# Shaping a minibinder against ribonuclease VapC

The target is the bacterial ribonuclease VapC: MTGLKYMFDTNTVSHLFRQPTGSVAERIAEVGQDNICVSIVVAAEMRYGSRKKNSVRLIDAVEDYLARIEVVPFAPPADQSYAKIRLALEGGGIPISPNDMLIAAHALSLGMTLVTDNVREFARVEGLSIENWVQRKEPTR

The starting binder has 67 residues: MLSEEEKEFLELFLAFLKLLEKVLKKRGKEPSPEEVKEMAEDFLENAGGNRIKFFFLMSKYVEKALK

Folding the sequences together gives this model.
Amino acid sequence: MTGLKYMFDTNTVSHLFRQPTGSVAERIAEVGQDNICVSIVVAAEMRYGSRKKNSVRLIDAVEDYLARIEVVPFAPPADQSYAKIRLALEGGGIPISPNDMLIAAHALSLGMTLVTDNVREFARVEGLSIENWVQRKEPTR
Amino acid sequence: MLSEEEKEFLELFLAFLKLLEKVLKKRGKEPSPEEVKEMAEDFLENAGGNRIKFFFLMSKYVEKALK
Repeated sequence: MTGLKYMFDTNTVSHLFRQPTGSVAERIAEVGQDNICVSIVVAAEMRYGSRKKNSVRLIDAVEDYLARIEVVPFAPPADQSYAKIRLALEGGGIPISPNDMLIAAHALSLGMTLVTDNVREFARVEGLSIENWVQRKEPTR
Repeated sequence: MLSEEEKEFLELFLAFLKLLEKVLKKRGKEPSPEEVKEMAEDFLENAGGNRIKFFFLMSKYVEKALK
């Protein structure tokens, strides 16, 4: 028996890197690390971002992280979900970025919950289960 | 005077202990001083102030505590 699976977007992973004991890490501990994955699209974004910053330390951290988690290949039926999502969103408002559409399609096709702090954008994807594990603390005053 | 790595480790380990205590308290448990000492030695040896190594080691301990 398998439990619910969670797919992280790039922002959620970035938050984990900045706060390894923060709200994202706490939630991972509650649901279990074996239930967490990233899309190959997120892995690509992380590798691109670390190389663009030209930081050896960040490149090494990204590779260390990606070696220890499940990176899910983009495969059928995610391509069918992508076409459906793109057509639905073209009929409405503000477009979602191409990579975000791929990530949404990936999570939707696998029946996974997408974990993102960009809830407003991804909420436009019909049928996608969304959670936000990022907590922002207001300055005390 | 602590190095930057030592400050990072202490901050991370203290935050880890708060999380672990929260998890264990919900289950009517608390870590013994000996268990805390053993965990501190394990984290120092295997992660130090390295954020990613720390995260994965912490995840193992918290997942075990939740079983």

The site on VapC is mostly helical, with a loop carrying Pro20 and Thr21. It offers nonpolar surface at Leu16, Phe17, Ala25, Ile28, Ala29 and Tyr65, along with charges at Glu26, Glu30, Asp64 and Arg68. The binder lays its third helix across this surface, while its first helix meets the target's loop and Glu26.

All structures and binding effects here are model predictions, and experiments might show something different. Each mutant is compared with the baseline, meaning the best design so far.

## The third helix and its neighbor

If the binder carries K22E, F54Y and V62E, does its predicted binding get stronger? No, it weakens greatly. Binder Lys22 forms a salt bridge with target Glu26, while binder Phe54 and Val62 rest against target Thr21 and Ala29, respectively. The mutant cannot be placed reliably. Setting one acid beside another and putting a charge on a nonpolar contact could both hurt, but the effects of these changes cannot be separated.

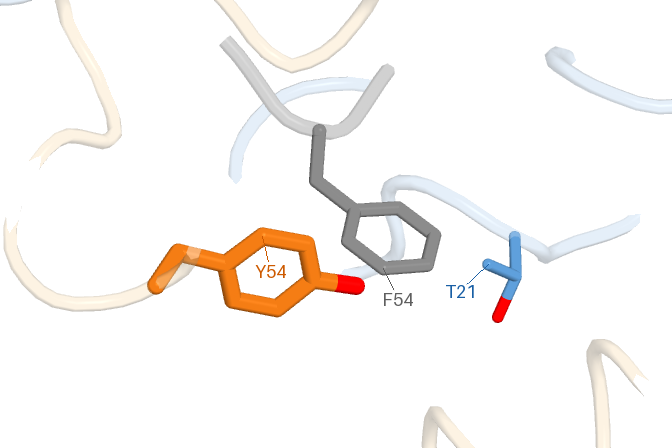
F54Y overlaid on the baseline pose near target Thr21, with the old side chain gray, the new one orange and the target's residues blue. In every panel, a dashed line is a polar contact in that particular model; some don't hold up in repeat predictions, and the text doesn't count them.

Is the M58Q mutant predicted to outperform the baseline? No, it underperforms. Binder Met58 lies against target Thr21, and with glutamine the binder's position becomes uncertain. The side chains are similar in length, so the likely cost is the trade of a nonpolar surface for an amide that needs hydrogen bond partners.

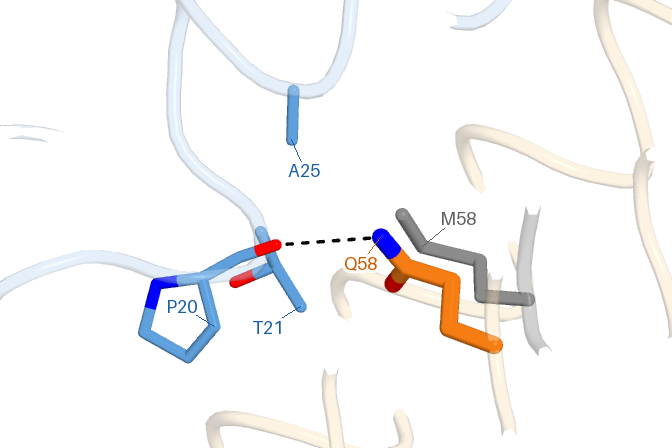
M58Q beside target Pro20, Thr21 and Ala25.

Does the F56Q mutant bind less well in the model? Yes, far less well. Binder Phe56 nestles against target Tyr65, Arg68 and Ile69, and no dependable arrangement emerges without it. Glutamine probably cannot replace the broad, flat face that a ring offers these side chains.

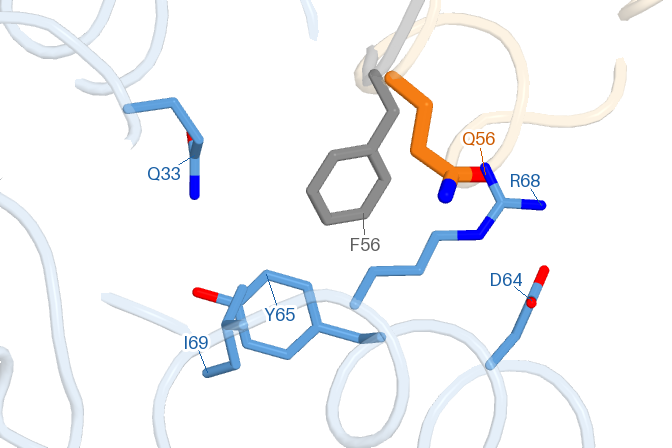
F56Q overlaid on the baseline pose, near target Tyr65, Arg68 and Ile69.

With L19Q, F56S and E63K, would you expect a stronger or weaker binder? Much weaker, by prediction. In the baseline, binder Leu19 touches target Glu26, and binder Glu63 lies against target Gly32 and Gln33, hydrogen bonding to the latter's backbone. The mutant's contacts are uncertain. Losing the binder's Phe56 ring might be enough, given the previous result, though the other changes may contribute.

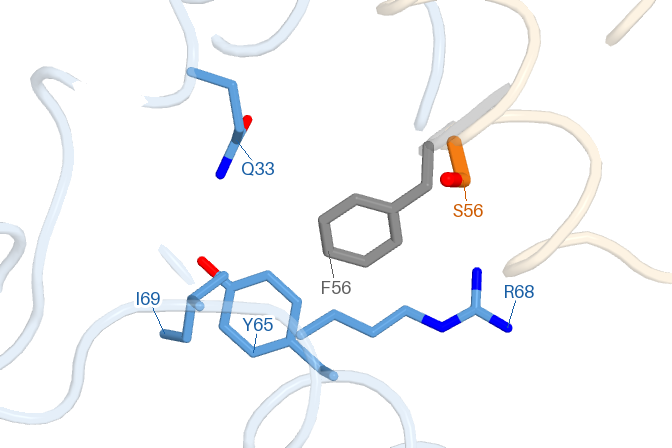
F56S overlaid on the baseline pose, near target Gln33, Tyr65, Arg68 and Ile69.

## Along the target helix from Ala25 to Gln33

If the binder carries K22A, does its computed binding strengthen? No, it stays about the same, and the change is not kept. Alanine gives up the salt bridge to target Glu26 and makes no lasting contact, while binder Glu63 shifts its packing from target Gln33 to Ala29. The bridge seems to add little, perhaps because water competes for both charges.

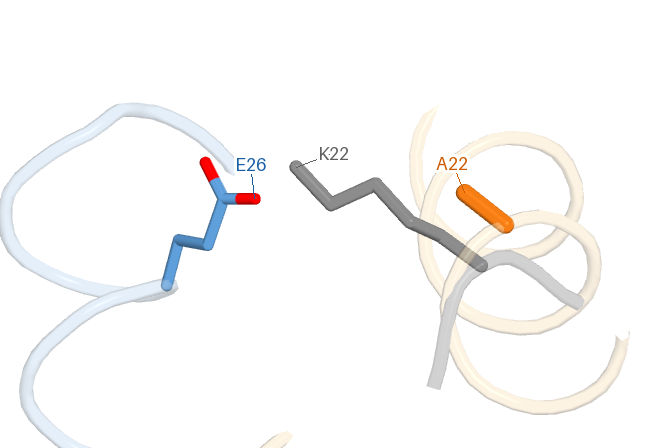
K22A opposite target Glu26.

Does the L66Y mutant outperform the baseline in predicted binding? Yes, it does. Binder Leu66 touches target Ala29, and tyrosine keeps that contact while reaching Glu30 as well. The larger side chain plausibly covers more of the target helix. Binder Glu63 shifts just as it does with K22A, so that shift is unlikely to explain the gain. L66Y joins the baseline.

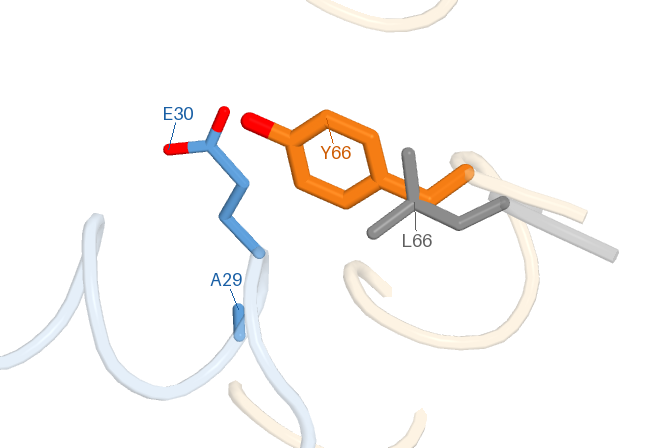
L66Y beside target Ala29 and Glu30.

Is the F55V mutant expected to bind less well than this new baseline? Yes, by a wide margin. Binder Phe55 spans target Leu16, Ala25 and Ile28, whereas the mutant finds no convincing placement. Valine is also nonpolar, but it is probably too short to fill that space, and it is less suited to a helix.

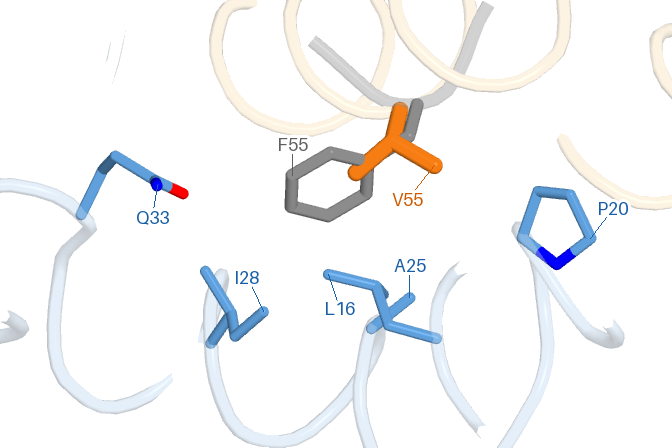
F55V among target Leu16, Pro20, Ala25 and Ile28.

Would you call the E63L mutant a stronger or weaker binder? The prediction is far weaker. Binder Glu63 sits against target Ala29 and Gly32 and hydrogen bonds to the backbone of Gln33. A leucine side chain cannot form such a bond, which may be the cause, although the mutant complex is too uncertain to tell.

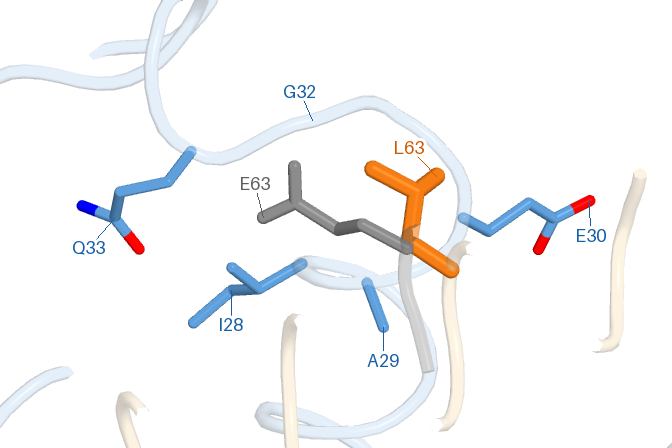
E63L near target Ala29, Gly32 and Gln33.

## The binder's loop and the helices around it

If the binder carries R51P, does modelled binding get stronger? No, it weakens instead. Binder Arg51 hydrogen bonds to the backbone of target Phe17 and Arg18 and leans on Pro20. Proline keeps only the Pro20 contact, which suggests that the hydrogen bonds help secure this end of the helix.

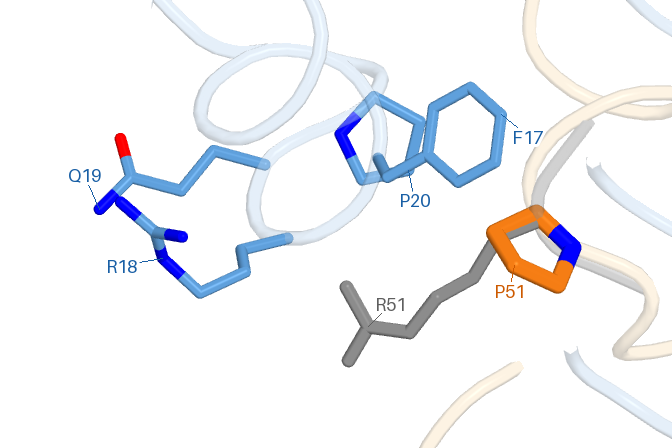
R51P beside target Phe17, Arg18 and Pro20.

Does a mutant with E38A, N50T and S59L outperform the baseline? Yes, its predicted binding is far better, and all three changes are carried forward. Binder Ser59 only grazes target Ile28, Ala29 and Gln33, whereas leucine settles against them. In the binder's loop, Thr50 gains a contact with target Ala61 that asparagine lacks. Position 38, in the second helix, has no steady contact before or after.

The first helix adjusts too. Binder Phe16 now meets target Pro20 and Thr21, and binder Leu19 reaches Thr21, while binder Leu12 and Ala15 leave that loop. Binder Arg51 loses its bond to target Arg18. Filling a gap with leucine is an appealing explanation for the gain, but no mutant tests it alone.

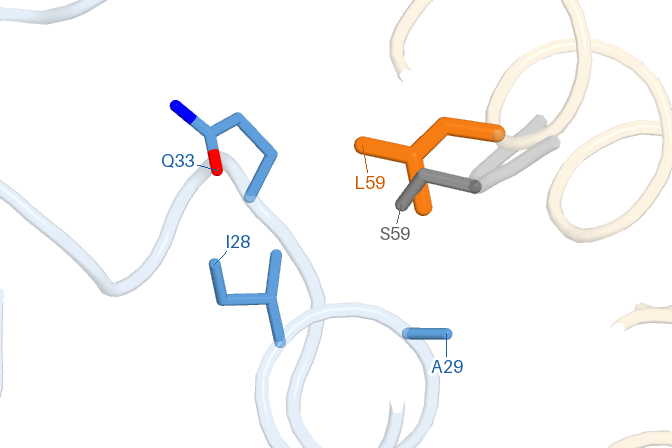
S59L facing target Ile28, Ala29 and Gln33.

On this baseline, does the F55V mutant bind less well? Yes, far less well in the prediction. Valine touches target Leu16 and Pro20 but misses Ala25 and Ile28, which the ring reaches. Binder Phe16 also loses the target's loop, and binder Lys26 stops packing against target Glu30. The added packing nearby apparently cannot stand in for the ring.

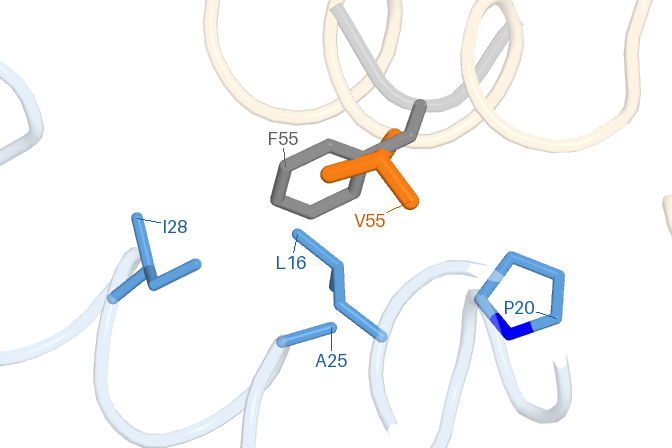
F55V with target Leu16, Pro20, Ala25 and Ile28.

Would G49A make a stronger or weaker binder? Far weaker, as computed. Binder Gly49 has no steady contact with the target, and the mutant has no trustworthy pose, so contacts do not explain this. Glycine can adopt backbone angles that strain other residues, and the loop may need them.

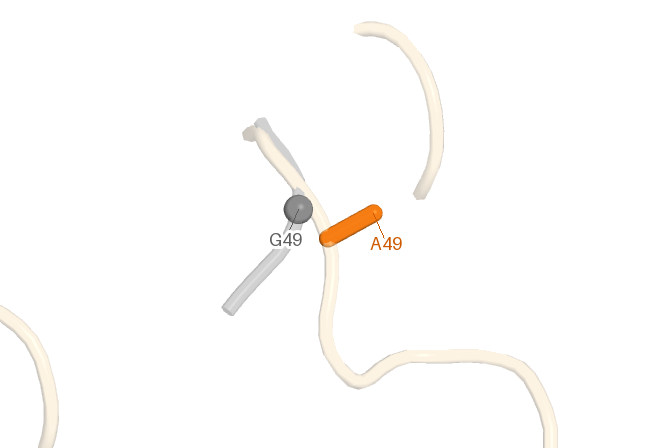
G49A, with no target residue close enough to draw.

If the binder carries K53L, does predicted binding improve? No, it falls sharply. Binder Lys53 sits near the like charge of target Arg68. Leucine removes that pairing and touches target Asp64, but binder Arg51 loses its hydrogen bond to the backbone of target Phe17. That loss may matter, or the lysine may be offering a useful attraction to Asp64.

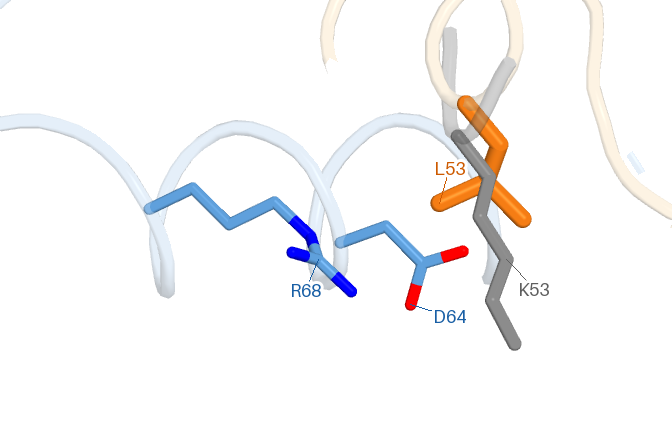
K53L near target Asp64 and Arg68.

Does the V36I mutant outperform the baseline? No, they are predicted to bind alike, and the baseline stays. Neither side chain at this second-helix position makes a lasting contact with the target, and the binder seems to accommodate the extra carbon.

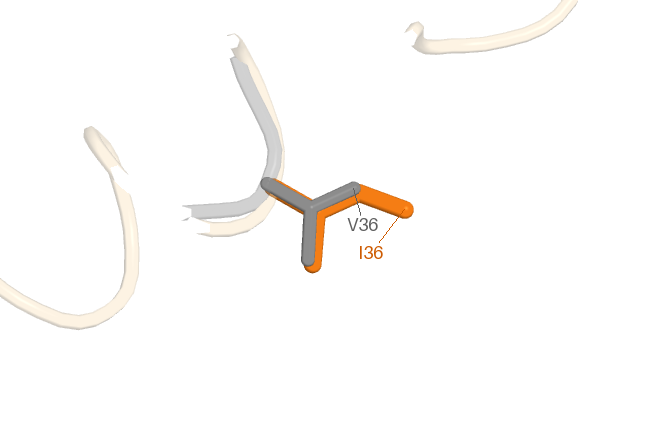
V36I, with no target residue near enough to show.

## Around the target's Leu16, Phe17 and Tyr65

Is a mutant with L20F, R51P and F55V expected to bind less well? Yes, much less well. Binder position 20 has no steady target contact either way. Pro51 gives up arginine's contacts with target Phe17 and Pro20 and merely brushes Arg57. Binder Val55 touches target Pro20 in place of Leu16, Ala25 and Ile28. R51P and F55V each do harm alone, so they probably account for the loss, leaving the effect of L20F unknown.

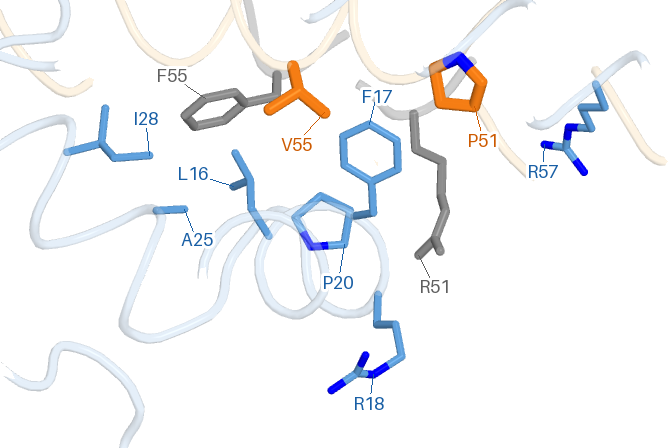
F55V and R51P near target Leu16, Phe17, Pro20, Ala25, Ile28 and Arg57.

Would you expect F56L to give a stronger or weaker binder? Far weaker, according to the model. In this baseline, binder Phe56 contacts target Gln33, Tyr65 and Arg68, and the leucine mutant cannot be positioned with confidence. Since glutamine also fares badly here, the ring's size and shape seem to matter beyond its nonpolar character.

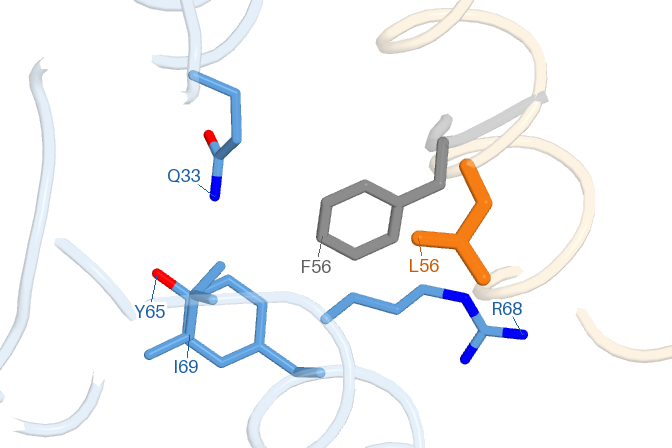
F56L overlaid on the baseline pose, near target Gln33, Tyr65 and Arg68.

If the binder carries I52V, does its predicted binding get stronger? No, it weakens greatly. Binder Ile52 fits against target Leu16, Phe17 and Tyr65. Valine, one carbon smaller, loses Leu16 and picks up Ala61 and Asp64. Binder Phe16 and Leu19 let go of the target's loop as binder Leu12 returns to Pro20. Binder Arg51 regains its bond to target Arg18, and binder Lys53 forms a salt bridge with target Asp64. The pattern resembles the starting interface, suggesting that isoleucine helps hold the more favorable fit.

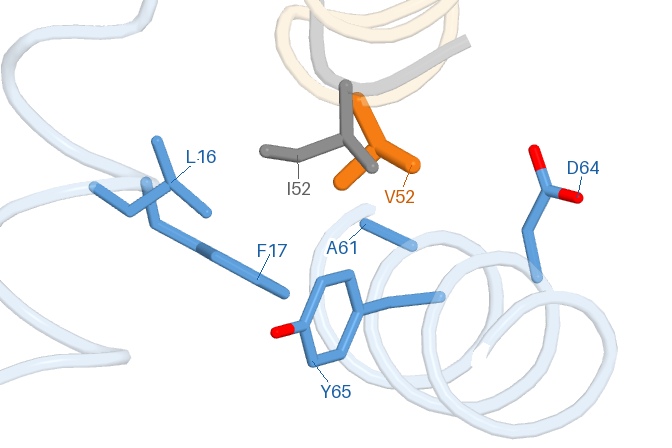
I52V among target Leu16, Phe17, Ala61, Asp64 and Tyr65.

## The interface as a whole

The best design carries E38A, N50T, S59L and L66Y, and is predicted to bind far better than the start: MLSEEEKEFLELFLAFLKLLEKVLKKRGKEPSPEEVKAMAEDFLENAGGTRIKFFFLMLKYVEKAYK

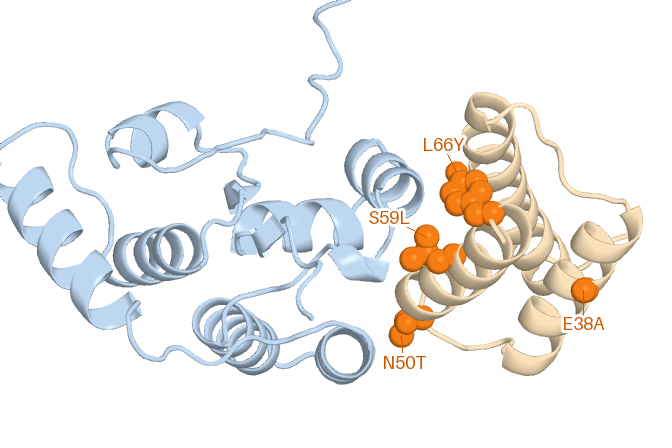
The final complex, with the target pale blue, the binder pale orange and side chains that differ from the start as orange spheres.

What does VapC want from a binder? The predictions favor closely fitted nonpolar side chains on the binder's third helix: isoleucine at 52, and phenylalanine at both 55 and 56. They also favor Leu59 against target Ile28 and Ala29, and Thr50 against target Ala61, though only as a set with Ala38. In the confidently modelled final interface, binder Phe16 and Leu19 cover the target's loop, while binder Lys22 and Lys26 pair with its glutamates.

Around this core, the predictions favor keeping binder Gly49 in the loop, Arg51 for its bond to the target backbone, and Lys53 despite its like-charged neighbor. Binder Met58, Glu63 and Tyr66 are also preferred to the alternatives tried, although none is a steady contact in the final model. The changes to avoid are those that shrink the core side chains, make them polar, or put leucine in place of the charged residues at binder positions 53 and 63.